# Reshaping a nanobody's interface with an ATPase

The nanobody in this study covered an ATPase surface made of a short helix and the loops around it. The helix offered small, mostly nonpolar side chains and an aspartate, while the loops supplied valine, proline and phenylalanine.

Target sequence: MKQRSQSERVRPARWSPFAVEPIHNRYRQPDKAPAASCCPVCGAVYLKGRWLWRSPPPGATSLICSACQRAADQMPAARIHLSGDFEAAHREEILTLARHREADLRADHPMERIMAVESTSSGTDILTTGFHLARDIGHAIHHAFHGHLTFDYGNAETELHVKWSR

Starting nanobody: QVQLVESGGGVVQAGGSLRLSCAASGSDFYIIDMAWYRQAPGNVRRLVAAIRMDTGKTNYEDSVRGRFTISRDNAENTVSLQMNSLKPEDTAIYYCNVKTLAIGTIERISSWGQGTQVTVSS

This is the structural model for those sequences.
Amino acid sequence: MKQRSQSERVRPARWSPFAVEPIHNRYRQPDKAPAASCCPVCGAVYLKGRWLWRSPPPGATSLICSACQRAADQMPAARIHLSGDFEAAHREEILTLARHREADLRADHPMERIMAVESTSSGTDILTTGFHLARDIGHAIHHAFHGHLTFDYGNAETELHVKWSR
Amino acid sequence: QVQLVESGGGVVQAGGSLRLSCAASGSDFYIIDMAWYRQAPGNVRRLVAAIRMDTGKTNYEDSVRGRFTISRDNAENTVSLQMNSLKPEDTAIYYCNVKTLAIGTIERISSWGQGTQVTVSS
């Protein structure tokens, strides 16, 4: 059994001493949010029912957005599992594509972000704060590299589980 | 980039008390939780106590429950560990840990202090 070095004897950054149940509807927008709010983590501004990238208006209150709250709680909306010999050989190229898709989508949809990329025994997991981003990444990878792509909606762990292999 | 400054360690007789303090400094981070771990000679580093900075929710190792109290000061980004009824088996290097989100990227980051020695004499 591998024992971590002194600098590695502690749990990874993703691990938390606080158990959190996967209750995804708590990350929905509040029904009675203040007139304007600004996320203290990412700077997104909540106006008229939407999160947007813009300067906070005078008097905006502090409100952590759903994407940042998911990241803090380690409660992704979606997981993308990448596996296979091709994936292992082209991992950097695939992740670069995923980051590009995130940059494009988050420009107009601030709640759609990658919150973690993790190595697994069978491949790579990409965790996202929105399921639209995970779906977009899955389609982009399939378009560029083909392989086998599936979508599984509504499982107990996440709202969407994307699997891709080659 | 977050820096952690630990203080309060030392030598104390069994039954005595110590208070550890850890302050997080730097820019461009949002603190999720802070914790104390300890490492006794010849052993792995283990969780002692943790506190969520937004809610104040705590978690304690069973052997310290009721004797140690973790507390937070959000204005100073500081966590303290009040250690009462100390026993020789509490002797260890105590390390402060912080979990943060990097501002802008929402990357979750774990950072460690240098450690402070606590020695409990019989």
């Amino acid at each position: 059994m591998k024992q971590r070095s002194q600098s590695e004897r502690v749990r990874p950054a993703r691990w938390s001493p606080f158990a959190v149940e996967p209750i995804h509807n708590r990350y929905r927008q509040p029904d009675k949010a203040p007139a304007a709010s600004c996320c203290p983590v990412c700077g997104a501004v909540y106006l008229k029912g939407r999160w947007l990238w813009r300067s906070p208006p005078p008097g905006a209150t502090s409100l952590i957005c759903s994407a940042c709250q998911r990241a803090a709680d380690q409660m992704p909306a979606a997981r993308i599992h990448l596996s296979g010999d091709f994936e292992a050989a082209h991992r950097e190229e695939i992740l670069t594509l995923a980051r590009h898709r995130e940059a494009d989508l988050r420009a107009d949809h601030p709640m759609e972000r990658i919150m973690a990329v993790e190595s697994t025994s069978s491949g790579t997991d990409i965790l996202t704060t929105g399921f639209h981003l995970a779906r977009d990444i899955g389609h982009a990878i399939h378009h560029a590299f083909h392989g086998h792509l599936t979508f599984d909606y509504g499982n107990a762990e996440t709202e969407l589980h994307v699997k891709w292999s080659r | 980039q977050v820096q952690l400054v630990e203080s309060g360690g030392g030598v104390v007789q069994a039954g005595g008390s110590l208070r550890l303090s850890c302050a997080a400094s730097g820019s461009d981070f949002y603190i999720i939780d802070m914790a104390w771990y300890r490492q006794a000679p010849g052993n792995v580093r283990r969780l002692v106590a943790a506190i969520r900075m937004d809610t104040g929710k705590t978690n304690y190792e069973d052997s310290v429950r009721g004797r140690f109290t973790i507390s937070r000061d959000n204005a100073e980004n500081t966590v303290s560990l009040q250690m009462n009824s100390l026993k020789p088996e509490d002797t260890a290097i105590y390390y402060c840990n912080v979990k943060t989100l990097a501002i802008g990227t929402i990357e979750r980051i774990s950072s460690w202090g240098q450690g402070t020695q606590v020695t409990v004499s019989s």

Every structure and outcome here was computed, and no binding was measured. Residues are numbered sequentially along each chain, without an antibody scheme.

At the start, the binder's second complementarity-determining region (CDR2) lay against target P17 and F18. CDR1 touched target V41, I64 and A72, and CDR3 crossed the target helix around C68 and A71. Each new design was made from the best so far, called the working design.

## Design 1: K99L

K99L left the binder's predicted hold on the target far looser than at the start. K99, in CDR3, had rested against target A13, whereas the variant could not be placed reliably. Leucine is shorter, branched and uncharged, but that modest contact hardly explained so large a loss. Lysine stayed.

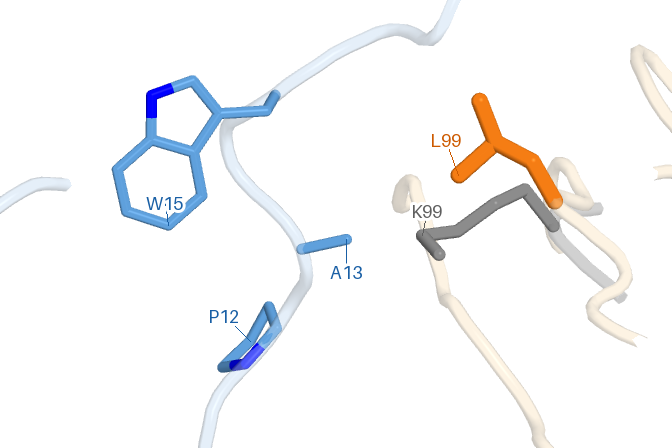
K99L near target P12, A13 and W15, with the old side chain gray, the new one orange and target residues blue. Each close-up shows one of several predicted models, with close polar atoms joined by dashes; only those that persist from model to model count as bonds in the text.

## Design 2: G104L and R108S

In the G104L/R108S variant, the modelled association was much weaker than in the working design. In CDR3, G104 had formed a backbone hydrogen bond with target V41, and R108 had hydrogen-bonded to target Q74 and the R14 backbone. No dependable complex emerged. Serine may have lacked arginine's reach, but either change could have been responsible, and both were dropped.

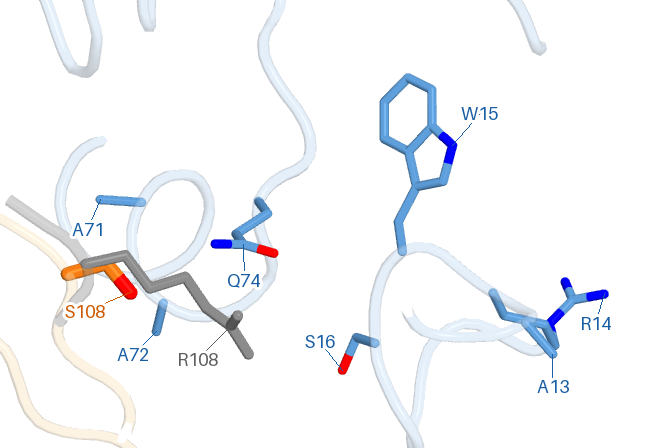
R108S with target R14, W15, A72 and Q74.

## Design 3: R108M

The R108M variant was predicted to perform worse than the working design. Methionine lay against target A72 in a shifted complex, and binder L101 lost that residue. New contacts with target P17 and P40 apparently did not make up for arginine's hydrogen bonds, which a methionine side chain cannot donate. The change was discarded.

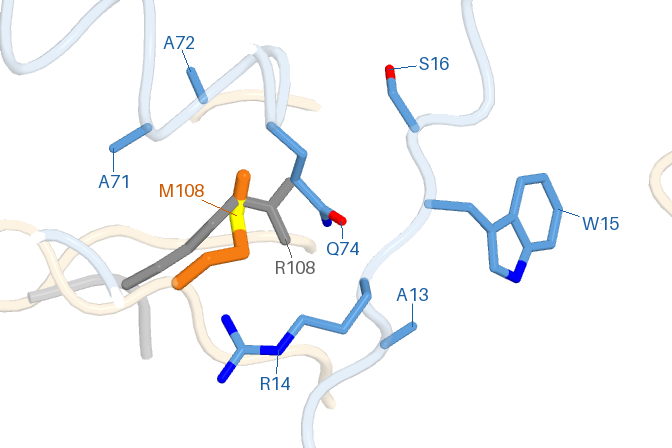
R108M with target R14, A72 and Q74.

## Design 4: A102G and I106M

The A102G/I106M variant was expected to bind more tightly than the working design. Binder M106 kept isoleucine's contacts with target C68, A71, R113 and M115 and added A67, while binder position 102 only grazed target V41 before and after. The binder also shifted, bringing its Y30 against target P40 and its N59 against target F18.

A longer, flexible side chain plausibly fitted the helix better, although glycine could also have let CDR3 settle differently. This became the working design.

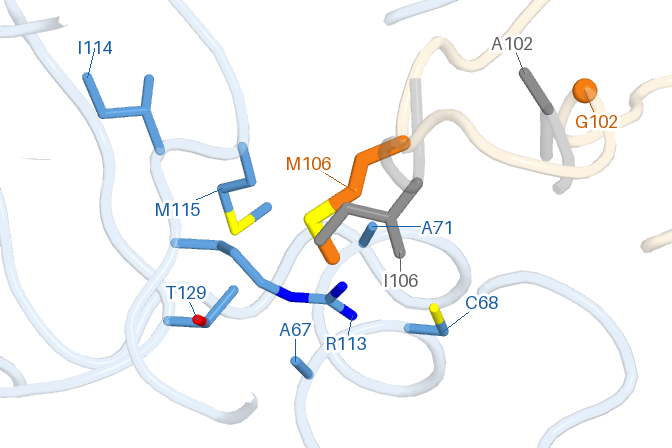
I106M and A102G with target A67, C68, A71, R113 and M115.

## Design 5: K99R and R108Y

For the K99R/R108Y variant, the computed interface bound far worse. Binder K99 had only brushed target A13 and W15, but binder R108 had by now formed hydrogen bonds to the target backbone at A13, W15 and A72. Tyrosine's hydroxyl probably could not replace that network, though the changes were not separated here. No convincing placement remained, and neither change was kept.

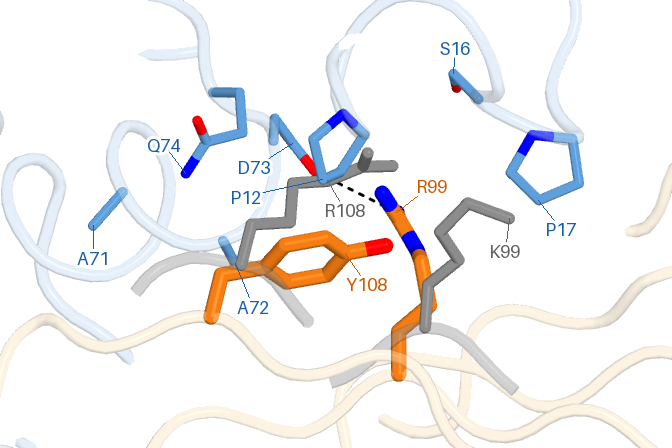
R108Y and K99R with target S16, P17, A72 and Q74.

## Design 6: R52W and D54S

R52W with D54S left the predicted hold much looser, with no trustworthy arrangement of the two chains. In CDR2, R52 had lain against target F18 and formed a salt bridge with target D73, while D54 had scarcely reached target Q69. Losing the bridge may have outweighed any relief of repulsion from nearby target R26, but the serine's share was unknown. Both changes were rejected.

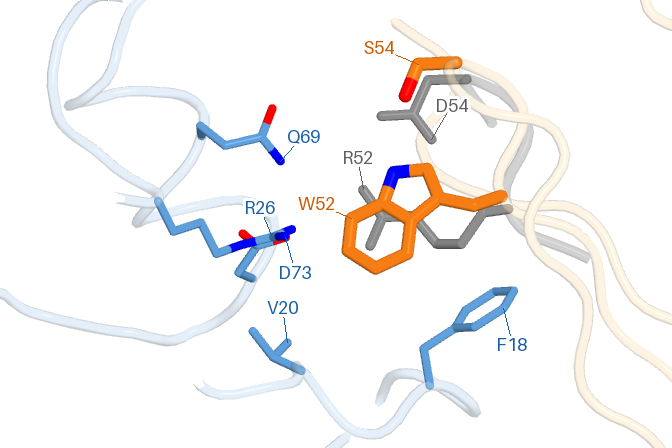
R52W and D54S with target F18, R26, Q69 and D73.

## Design 7: R108Y

With R108Y alone, the modelled association was far weaker than in the working design. The binder again had no reliable position, so tyrosine was sufficient for such a loss without K99R. Arginine's hydrogen bonds to the target backbone seemed important in this arrangement, and it was retained.

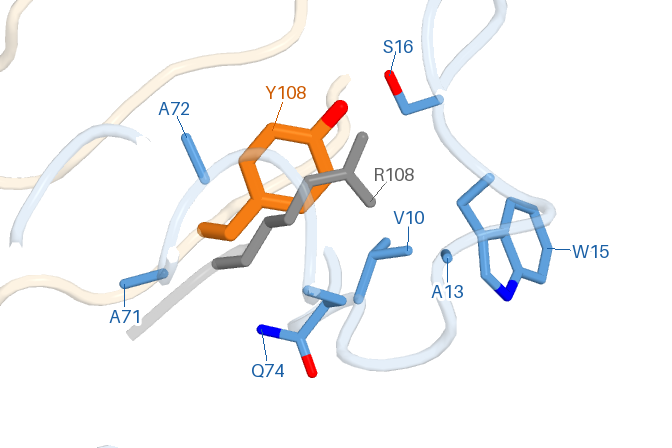
R108Y with target A13, W15, A72 and Q74.

## Design 8: D28G and I32V

The D28G/I32V variant was predicted to perform better than the working design. In CDR1, position 28 made no lasting target contact in either form, while V32 kept target A72 and added W15. Binder D33 and R52 gained hydrogen bonds to target S16, and the backbone of binder I109 gained one to target W15.

A smaller side chain or a more flexible CDR1 may have accommodated this target loop. Both changes entered the working design.

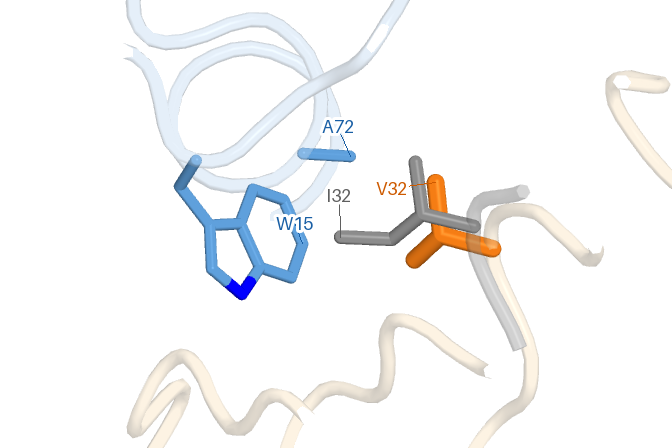
I32V with target W15 and A72.

## Design 9: R108Y

On the new working design, R108Y was expected to tighten binding. The binder's arginine had by then lost its hydrogen bonds to the target backbone and simply leaned on target W15 and Q74. Tyrosine lay against target V10 and Q74, although the recent bonds to target S16 and the contact of binder V32 with target W15 disappeared.

The contrast with design 7 suggested that an aromatic ring became useful once this position served for packing instead of hydrogen bonding. The same change can thus have opposite effects in different backgrounds. Y108 was carried forward.

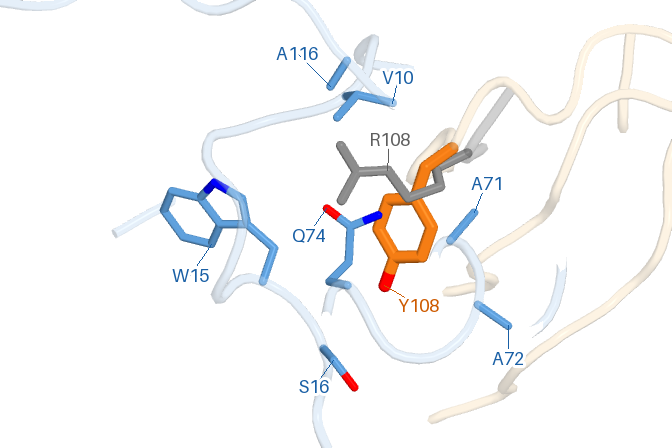
R108Y with target V10, W15 and Q74.

## Design 10: A50T and L101S

For the A50T/L101S variant, the computed interface bound much worse and had no well-defined geometry. Binder A50 had sat against target P17 and F18, and binder L101 had spanned target V41, A71 and A72. Threonine may have crowded the first patch, or small, polar serine may have left the second uncovered. Neither change was adopted.

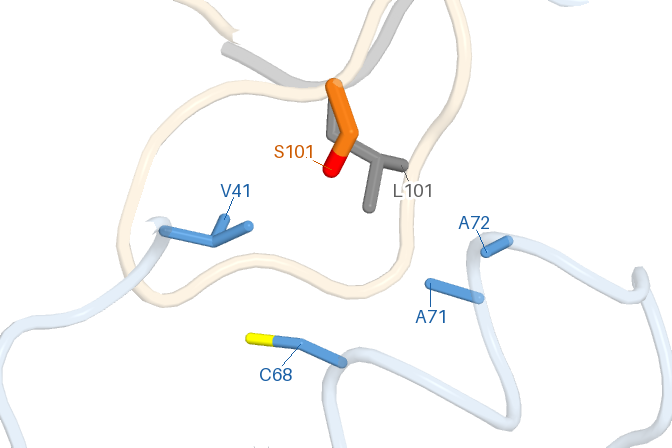
L101S, overlaid on the earlier design's pose, with target V41, C68, A71 and A72.

## Design 11: G104Y and E107D

G104Y with E107D loosened the predicted hold. Binder Y104 preserved the backbone bond to target V41 and added contact with C42, but binder D107 lost the salt bridge that glutamate had made with target R9. The binder shifted, and its M106 left target A71. Aspartate, one methylene shorter, may have fallen short of its partner, although the bulky tyrosine could also have displaced the loop. The working design stood.

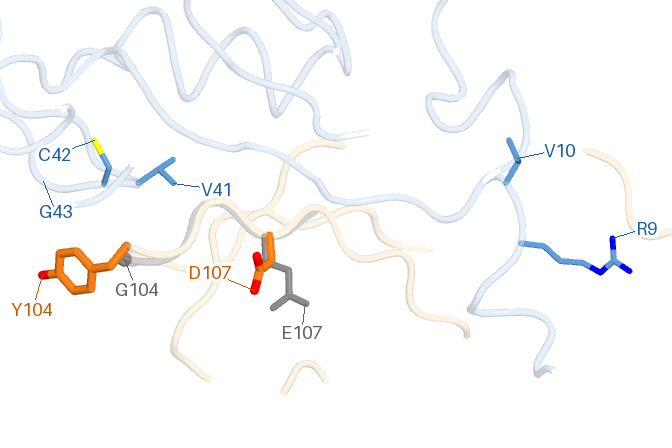
G104Y and E107D with target R9, V41 and C42.

## Design 12: D33E and Y108R

In the D33E/Y108R variant, the modelled association was weaker than in the working design. Binder E33 kept target P17 and F18 and added a hydrogen bond to S16. Binder R108 gave up target V10 for W15, A71 and a salt bridge with E118. Binder A50 and K99 lost target P17, however, and the lost packing may have cost more than the new bonds supplied. The pair was set aside.

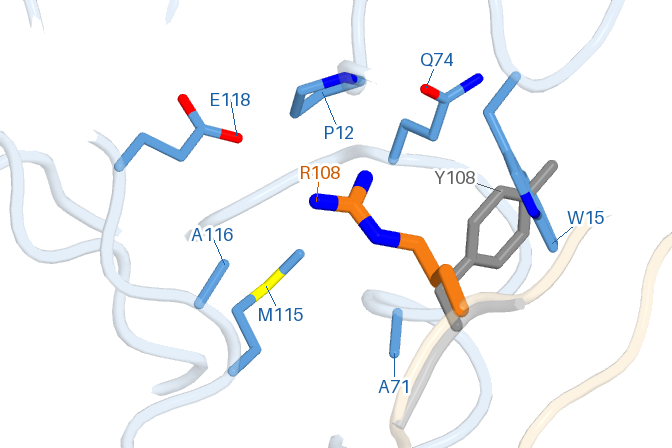
Y108R with target W15, A71, Q74 and E118.

## Design 13: D33Q and Y108R

The D33Q/Y108R variant was predicted to perform far worse than the working design. Binder R108 again paired with target E118, but the complex shifted, and binder Q33, N59 and K99 lost their interactions with target P17. Since only position 33 differed from design 12, its negative charge appeared to help maintain the arrangement. Both changes were dropped.

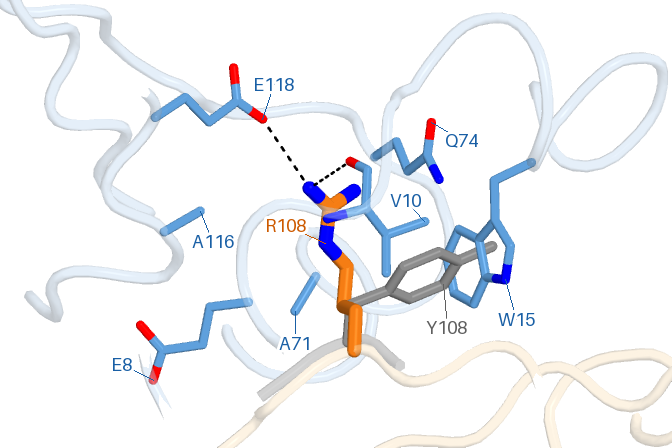
Y108R with target V10, W15, Q74 and E118.

## Design 14: E107N and Y108V

The E107N/Y108V variant was expected to bind much more weakly. In the binder, neutral N107 lost the salt bridge to target R9, and V108 touched target A71, A72 and Q74 but not V10. The accompanying shift put binder D33 near the like charge of target D73. Either change might have released CDR3 from the target's N-terminal segment, and neither was retained.

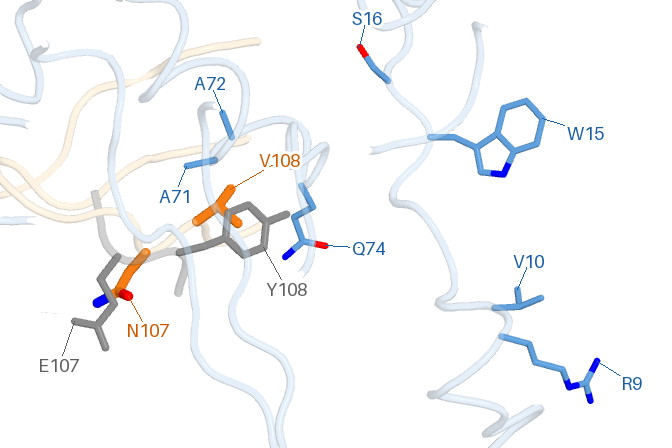
Y108V and E107N with target R9, V10, A71, A72 and Q74.

## Design 15: Y108D

For the Y108D variant, the computed interface bound far worse. Aspartate hydrogen-bonded to target Q74 but lost tyrosine's packing against it and V10. As the binder moved, its Y30 left target I64 and its K99 left target P17. A short, charged group seemed a poor substitute for the broad ring, so tyrosine stayed.

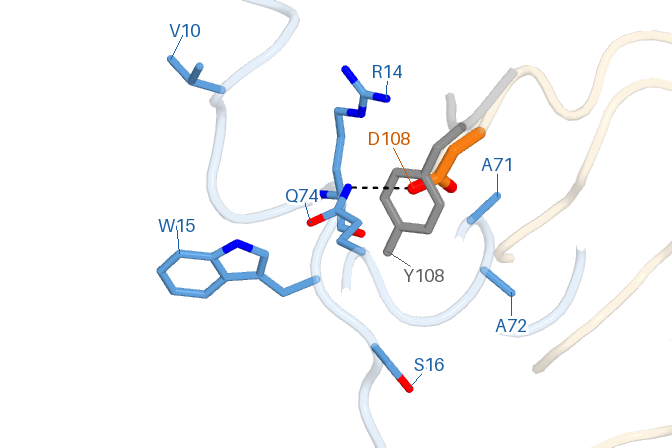
Y108D with target V10, A72 and Q74.

## What the predictions favored

Design 9 was the best overall, predicted to bind far better than the start. It carried D28G, I32V, A102G, I106M and R108Y.

Final sequence: QVQLVESGGGVVQAGGSLRLSCAASGSGFYIVDMAWYRQAPGNVRRLVAAIRMDTGKTNYEDSVRGRFTISRDNAENTVSLQMNSLKPEDTAIYYCNVKTLGIGTMEYISSWGQGTQVTVSS

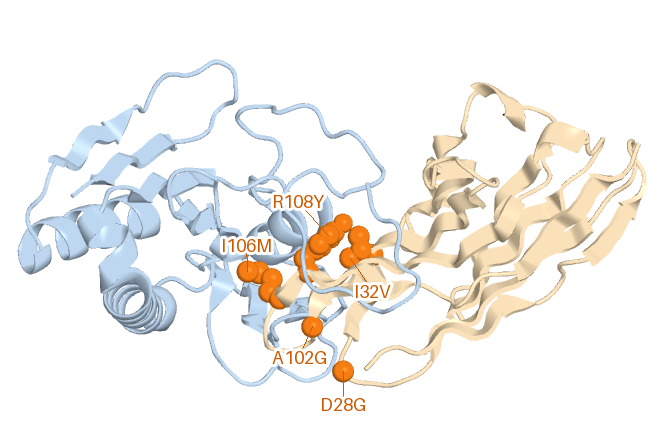
The final complex, with the target pale blue, the binder pale orange and side chains that differ from the start as orange spheres.

The predictions favored nonpolar cover for the target helix and the loop around target V41, supplied by binder Y30, V32, L101 and M106. Target P17 and F18 were enclosed by binder D33, A50, R52, K57, N59 and K99, and several poorer designs lost contact with that proline. Salt bridges joined binder R52 to target D73 and binder E107 to target R9, while binder G104 and S110 made backbone bonds with target V41 and E8, respectively.

Binder position 108 favored arginine while it hydrogen-bonded to the target backbone, and tyrosine only after the CDR1 changes. Single changes argued against leucine at binder position 99 and methionine or aspartate at 108. Paired changes warned, less specifically, against a small polar residue at 101, bulk at 104, a shorter side chain at 107 and loss of charge at 33 or 52.